# Side-chain swaps in a nanobody against a DUF1330 protein

The nanobody covers a largely helical surface of a bacterial DUF1330 domain-containing protein, where acidic side chains border a patch of proline, isoleucine and tyrosine. All structures and binding effects described here are computed, and none was measured in a laboratory.

Target sequence: MSCYFLVQVFCSDQQKRVLYDEYIHDVKPIVESYGGKYLIRSENLISLSCAWKPDRMILIRFPNKETLEKCFHSSEYLEISSKREQSVESHALIIGGMEDEDM

Starting nanobody: QVQLQESGGGLVQAGGSLRLSCTTSGFTSSIGINSWFRQAPGEEREFVGAISVRDGSTDYADSVKGRFTISRDNAKNTFYLQMNSLKTEDTAVYYCARVFSSSKSGPLLVWGQGTQVTVSS

This is the structural model for those sequences.
Amino acid sequence: MSCYFLVQVFCSDQQKRVLYDEYIHDVKPIVESYGGKYLIRSENLISLSCAWKPDRMILIRFPNKETLEKCFHSSEYLEISSKREQSVESHALIIGGMEDEDM
Amino acid sequence: QVQLQESGGGLVQAGGSLRLSCTTSGFTSSIGINSWFRQAPGEEREFVGAISVRDGSTDYADSVKGRFTISRDNAKNTFYLQMNSLKTEDTAVYYCARVFSSSKSGPLLVWGQGTQVTVSS
Repeated sequence: MSCYFLVQVFCSDQQKRVLYDEYIHDVKPIVESYGGKYLIRSENLISLSCAWKPDRMILIRFPNKETLEKCFHSSEYLEISSKREQSVESHALIIGGMEDEDM
Repeated sequence: QVQLQESGGGLVQAGGSLRLSCTTSGFTSSIGINSWFRQAPGEEREFVGAISVRDGSTDYADSVKGRFTISRDNAKNTFYLQMNSLKTEDTAVYYCARVFSSSKSGPLLVWGQGTQVTVSS
């Protein structure tokens, strides 16, 4: 059953943006090796709510929740995860239970 | 340079079995994820399954769970896809892949050339 990984990114410190850009480059092949497919990866955002203004939104579809979890607990991911942790504030959630494409 | 080479593809009847091999060379790290993908004509490349180089843990797409098994032989630098109970919808070109870390470019996903599997009814 497909599941989705949604991430909201806030990058308030532009000096750290280079480090975040390295992470974004590094993480893509790791996600793809676990069958993740980027559906959204964009900074072209229009906020319709005054209080909520992320800098980037990311939506990734994984084959199932188990694969998603193994991706982000993998040694390959953990080698680069500090680049994200040290550069941006991010809020993420797993969205499961959608099987629309099979119908 | 790093390389992956698939072998073992071919024609098989529905309900049959086939084992694919992927031989890896030029990878110096014992850390990595080895993956299998497949692509039918006119479709996107689809994840089949993966195996961790370090601990041997596996993951599979729901469409192949219980029918396909990924294994490895580290002494031969080879990992395998055992395909059982094959269906006509399993017909595709099968690719092996591995994440490769380079100090110059960071992680890259490296692909083999593909091997055809055709399942006839």

Residues are numbered sequentially along each chain, not by an antibody scheme. Every swap is in the nanobody and is made on the best design so far. Target residues are labelled as such.

## 1. R54S/P107R/L109Y

What happens when R54S in CDR2 is combined with P107R/L109Y in CDR3?

Result: Predicted affinity falls, and the starting design stays. There, R54 hydrogen-bonds to target S75, P107 rests on target D26 and I30, and L109 lies against target P29, E32 and S33. The mutant cannot be placed reliably, and no single swap can be blamed.

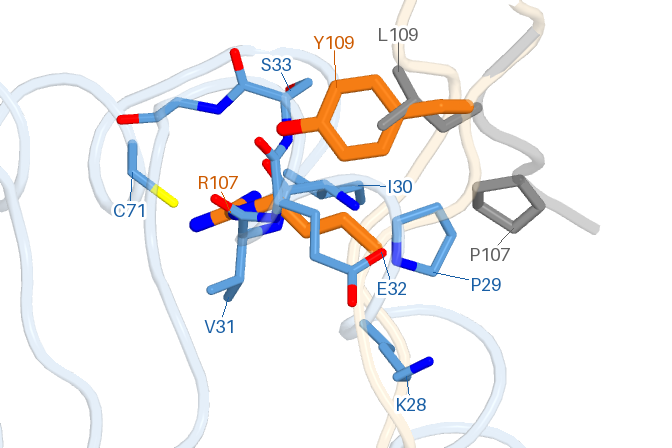
P107R/L109Y overlaid on the earlier pose near target P29, I30 and E32, with old side chains gray, new ones orange and target residues blue. Throughout, dashed lines are the polar contacts of just the one model drawn; the text follows the consensus of the predictions, so the two can differ.

## 2. V99N

Can asparagine stand in for valine in CDR3?

Result: V99N is predicted to be deleterious and is dropped. V99 sits against target P29, I30 and S33. The mutant's pose is uncertain, but a polar amide probably suits this largely nonpolar patch less well.

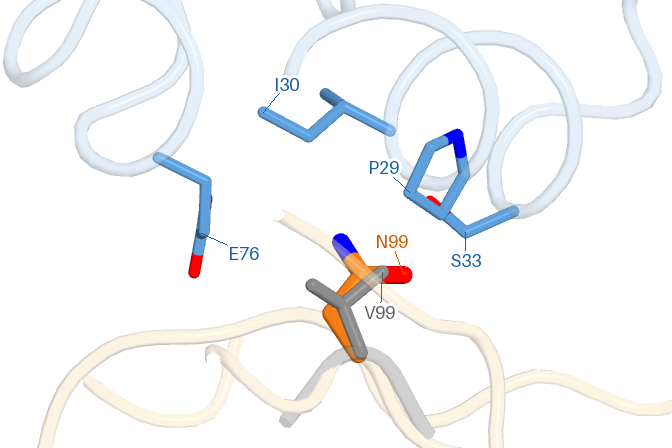
V99N overlaid on the earlier pose, beside target P29, I30 and S33.

## 3. G106F

What does an aromatic ring do in place of a CDR3 glycine?

Result: The G106F mutant is a poorer predicted binder and is set aside. G106 only grazes target D26. The loop may need glycine's small size or flexibility, though there is no dependable structure to confirm this.

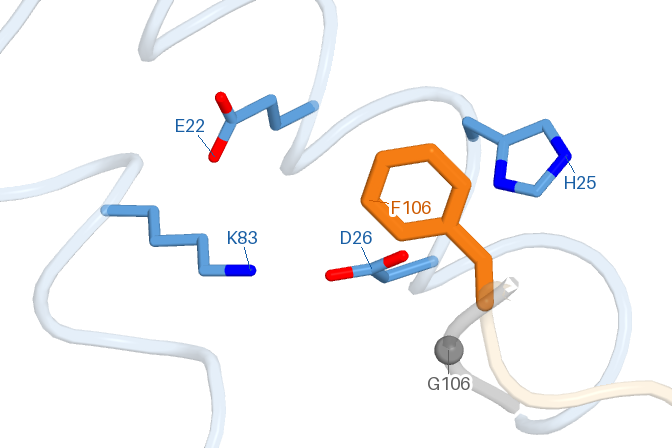
G106F overlaid on the earlier pose, near target H25 and D26.

## 4. P107R

How does P107R fare alone?

Result: Predicted affinity rises, and the swap is kept. Where proline lay against target D26 and I30, arginine touches target D26 and P29, hydrogen-bonds through its backbone to that aspartate, and forms a salt bridge with target E79. Its positive charge plausibly suits this acidic border. Elsewhere, S52 gains a hydrogen bond to target E76, while R54 loses its bond to target S75.

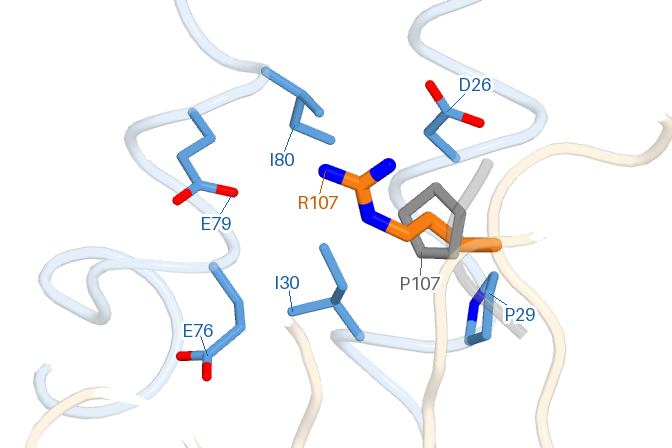
P107R among target D26, P29, I30 and E79.

## 5. V99Q

How does the longer amide of glutamine fit at position 99?

Result: V99Q is predicted to be strongly deleterious, so valine stays against target P29 and I30. No trustworthy pose emerges, but the two amide results suggest a preference for a compact, nonpolar side chain.

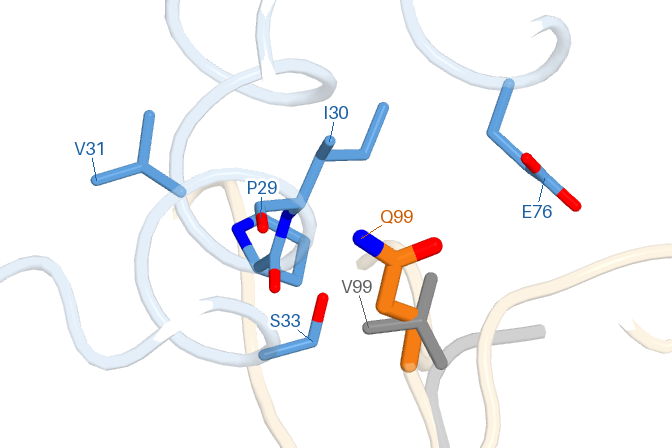
V99Q overlaid on the earlier pose, beside target P29 and I30.

## 6. S52D/S105D/R107L

What follows from adding two aspartates and trading arginine for leucine?

Result: This mutant is a far poorer predicted binder and is discarded. Beforehand, S52 hydrogen-bonds to target E76, the S105 backbone bonds to target H25, and R107 pairs with target E79. The new arrangement is unresolved. A more negative nanobody may be repelled by the acidic surface, but the swaps cannot be judged separately.

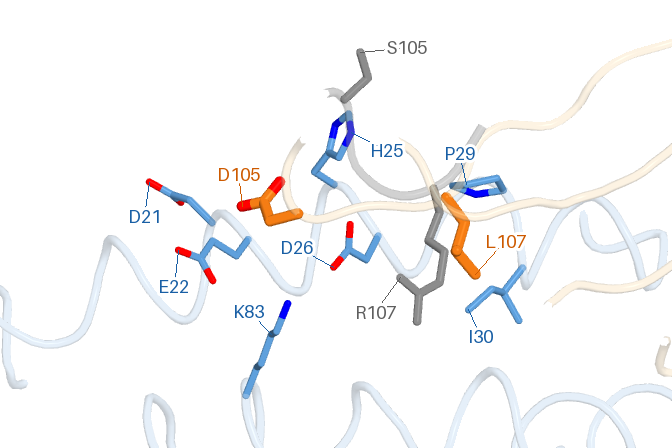
S105D/R107L overlaid on the earlier pose, near target E22, H25 and D26.

## 7. S105Y/R107N

What if CDR3 takes tyrosine at 105 and asparagine at 107?

Result: The pair is predicted to be beneficial, and both swaps carry forward. Y105 retains the backbone hydrogen bond to target H25. N107 gives up the salt bridge to target E79, keeps arginine's other contacts and adds a hydrogen bond to the backbone of target D26. That bond may compensate, although neither swap is tested alone.

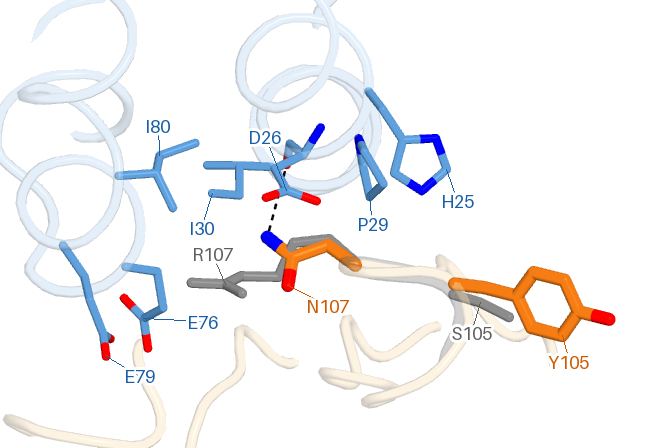
S105Y/R107N with target H25, D26, P29 and E79.

## 8. I33H/R54Y

How do histidine in CDR1 and tyrosine in CDR2 work together?

Result: Predicted affinity falls sharply, and neither is kept. In the best design so far, I33 nestles among target I30, S33, Y34 and E76, while R54 touches target S75 and forms a salt bridge with target E79. Disturbed packing or the lost charge could be responsible, but the mutant has no reliable pose.

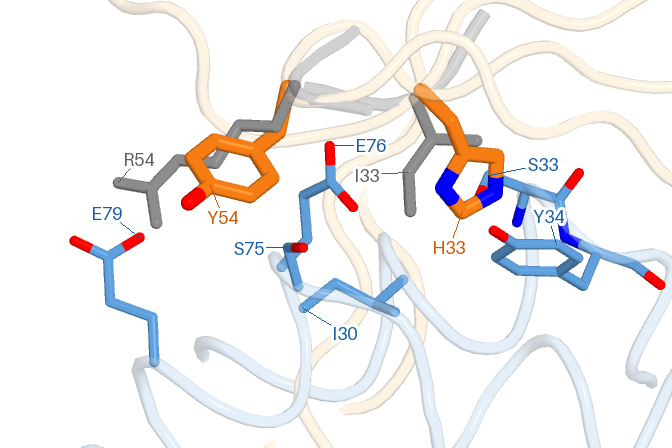
I33H/R54Y overlaid on the earlier pose, near target I30, Y34, S75 and E79.

## 9. R54N

What does asparagine alone do at position 54?

Result: R54N makes a much poorer predicted binder, so arginine stays. Its placement is uncertain, but a short, neutral side chain cannot reproduce the salt bridge to target E79, which may explain the loss.

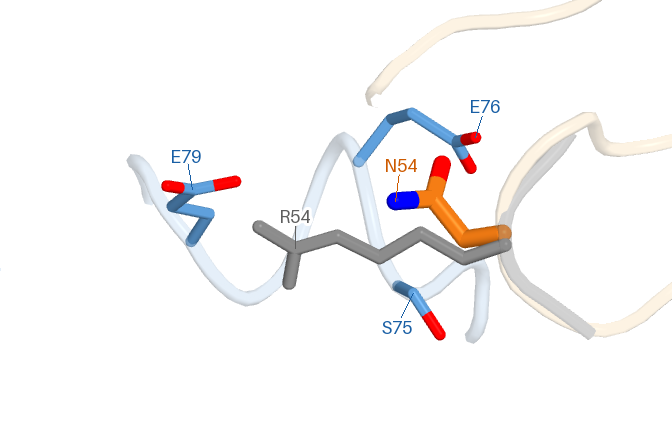
R54N overlaid on the earlier pose, beside target S75, E76 and E79.

## 10. S35Y/S52H

What happens when rings replace serines in CDR1 and CDR2?

Result: The pair is predicted to be highly deleterious and is dropped. S35 hydrogen-bonds to the backbone of target S33, and S52 to target E76. Rings might crowd these close contacts, though the modelled complex is too uncertain to tell.

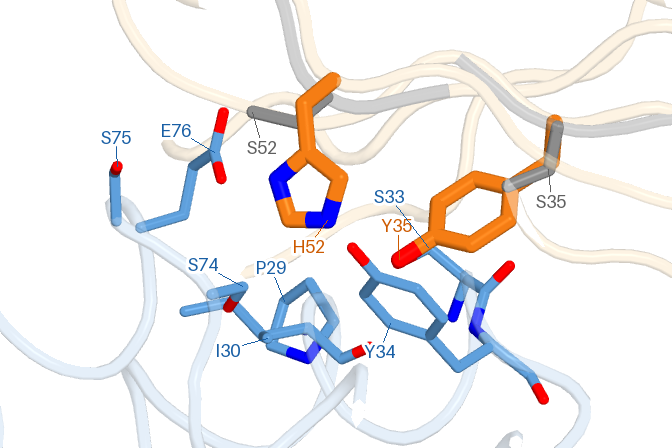
S35Y/S52H overlaid on the earlier pose, near target S33, Y34 and E76.

## 11. S52D

How does aspartate at 52 behave by itself?

Result: The S52D mutant is a better predicted binder and becomes the best design so far. The hydrogen bond to target E76 disappears, and D52 finds no consistent partner in this model. I31 now meets target S75, E76 and E79, while I33 loses contact with target I30 and E76. These shifts do not clearly explain the gain.

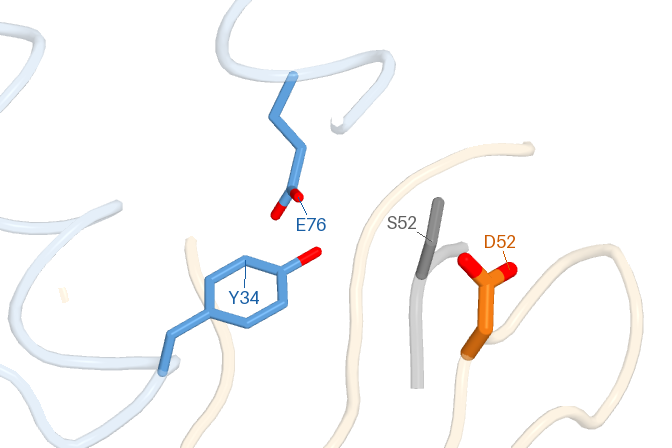
S52D with target Y34 and E76.

## 12. D55S

Does exchanging another CDR2 residue, D55, for serine matter?

Result: D55S is predicted to be about neutral and is not adopted. D55 has no regular target partner, and serine only brushes target S75. Changes elsewhere may cancel: D52 gains a hydrogen bond to the backbone of target S75, for example, while D59 loses its salt bridge to target K70.

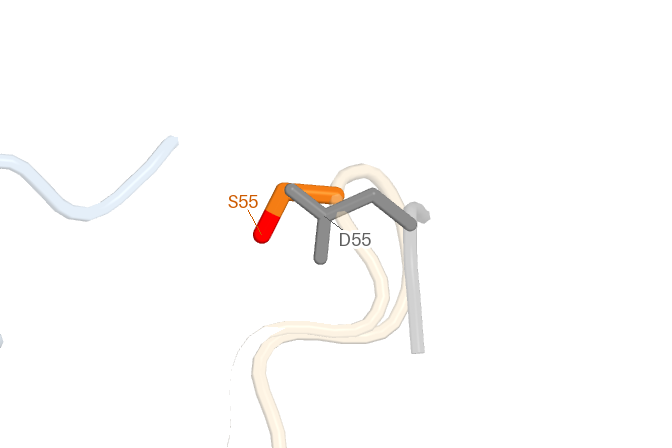
D55S with the old binder overlaid on the new pose and no target residue close enough to draw.

## 13. D55S/F100N/N107R

What if D55S comes with F100N and a return to arginine at 107?

Result: Predicted affinity rises, and all three swaps are kept. R107 loses asparagine's bond to the backbone of target D26 but forms salt bridges with target D26 and E76. S55 hardly reaches the target, and position 100 has no lasting contact before or after. The G32 backbone also gains a hydrogen bond to target E76. The salt bridges are a plausible cause, but arginine's share is not isolated.

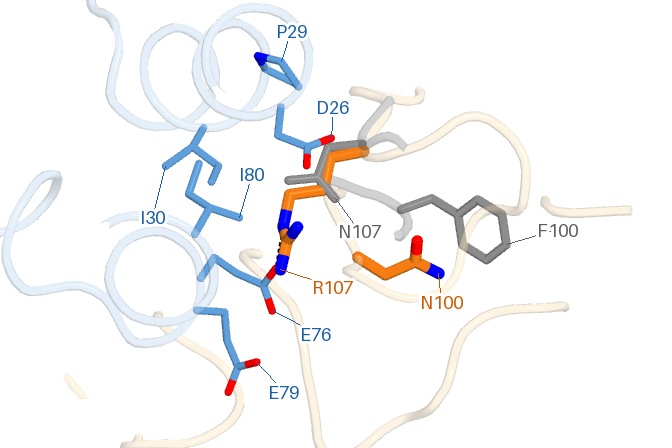
F100N/N107R with target D26, I30 and E76.

## 14. D52S/R54S/R107P

What do serines at 52 and 54 do alongside proline at 107?

Result: Predicted affinity falls steeply, and the mutant is discarded. In the best design so far, D52 lies against target S74 and S75 and hydrogen-bonds to the latter's backbone and side chain. R54 also touches target S75. The mutant's pose is unclear, but proline cannot form the R107 salt bridges, and both loops may suffer.

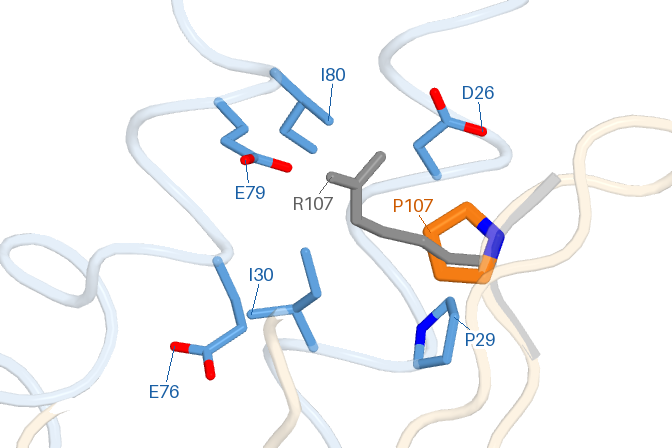
R107P with target D26, I30 and E76.

## 15. D52S

What is the effect of restoring only the serine at 52?

Result: D52S is predicted to be strongly deleterious, so aspartate stays. The contacts with target S74 and S75 vanish, and S57 loses its hydrogen bond to target K70. The carboxylate, a good hydrogen-bond acceptor, appears to anchor CDR2 in this design.

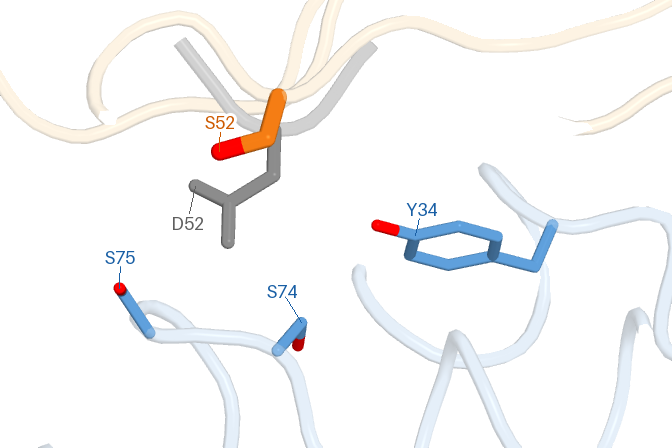
D52S beside target Y34, S74 and S75.

## 16. S57Q

How does glutamine compare with serine at CDR2 position 57?

Result: Predicted affinity is essentially unchanged, and serine stays. Q57 leans on target K70 instead of hydrogen-bonding to it. New salt bridges, from E44 to target R61 and from D59 to target K70, may offset the lost bond.

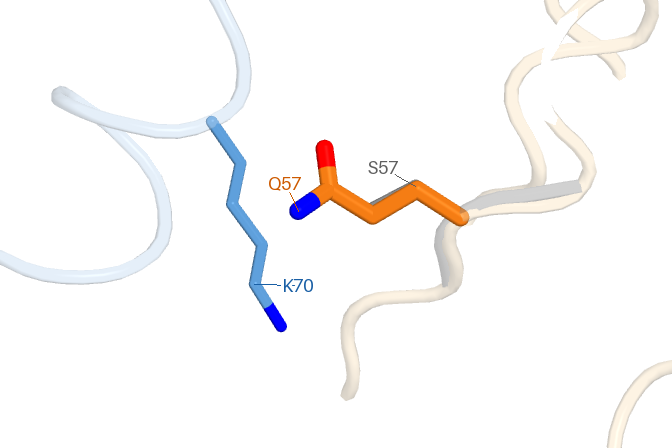
S57Q beside target K70.

## 17. D52S/R54G

What happens when D52S is paired with glycine at 54?

Result: This is a far poorer predicted binder and is not kept. S52 hydrogen-bonds to target E76, but both positions let go of target S75. R107 also loses its backbone bond to target D26 and its salt bridge to target E76. Since D52S alone is very costly, glycine's contribution is unclear.

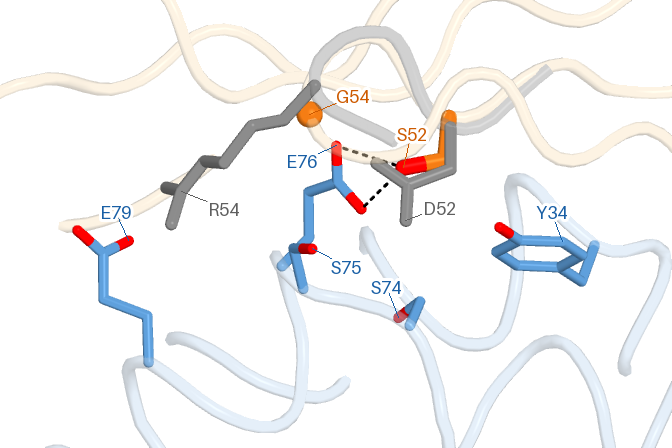
D52S/R54G with target S74, S75, E76 and E79.

## What does this target want from a binder?

The best design overall is mutant 13, a far better predicted binder than the start, from which it differs by S52D/D55S/F100N/S105Y/P107R.

Final nanobody: QVQLQESGGGLVQAGGSLRLSCTTSGFTSSIGINSWFRQAPGEEREFVGAIDVRSGSTDYADSVKGRFTISRDNAKNTFYLQMNSLKTEDTAVYYCARVNSSSKYGRLLVWGQGTQVTVSS

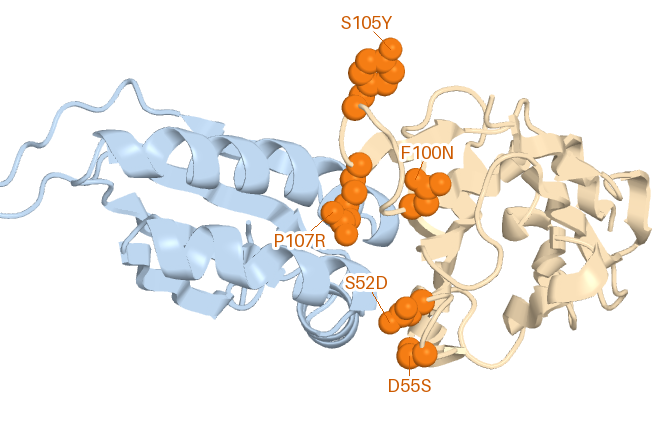
The final complex, with the target pale blue, the nanobody pale orange and side chains that differ from the start as orange spheres.

The predictions favor aspartate at 52, hydrogen-bonded to target S75, and arginine at 107, between target D26 and E76. Asparagine also serves at 107 alongside Y105. They favor keeping arginine at 54, a compact nonpolar valine at 99 and glycine at 106, while 55 and 57 tolerate the polar swaps tried.

The rest of the modelled interface relies on I33, F37, F47 and L109 covering the stretch from target P29 to G35, with polar links from G32, S35, E44, S57, T58, D59, D62 and K65. Of these, only S57 is changed alone.

The predictions argue against amides at 99, phenylalanine at 106, asparagine at 54 and a return to serine at 52. Rings at 33, 35 and 109 also call for caution, though they appear only in combination with other swaps.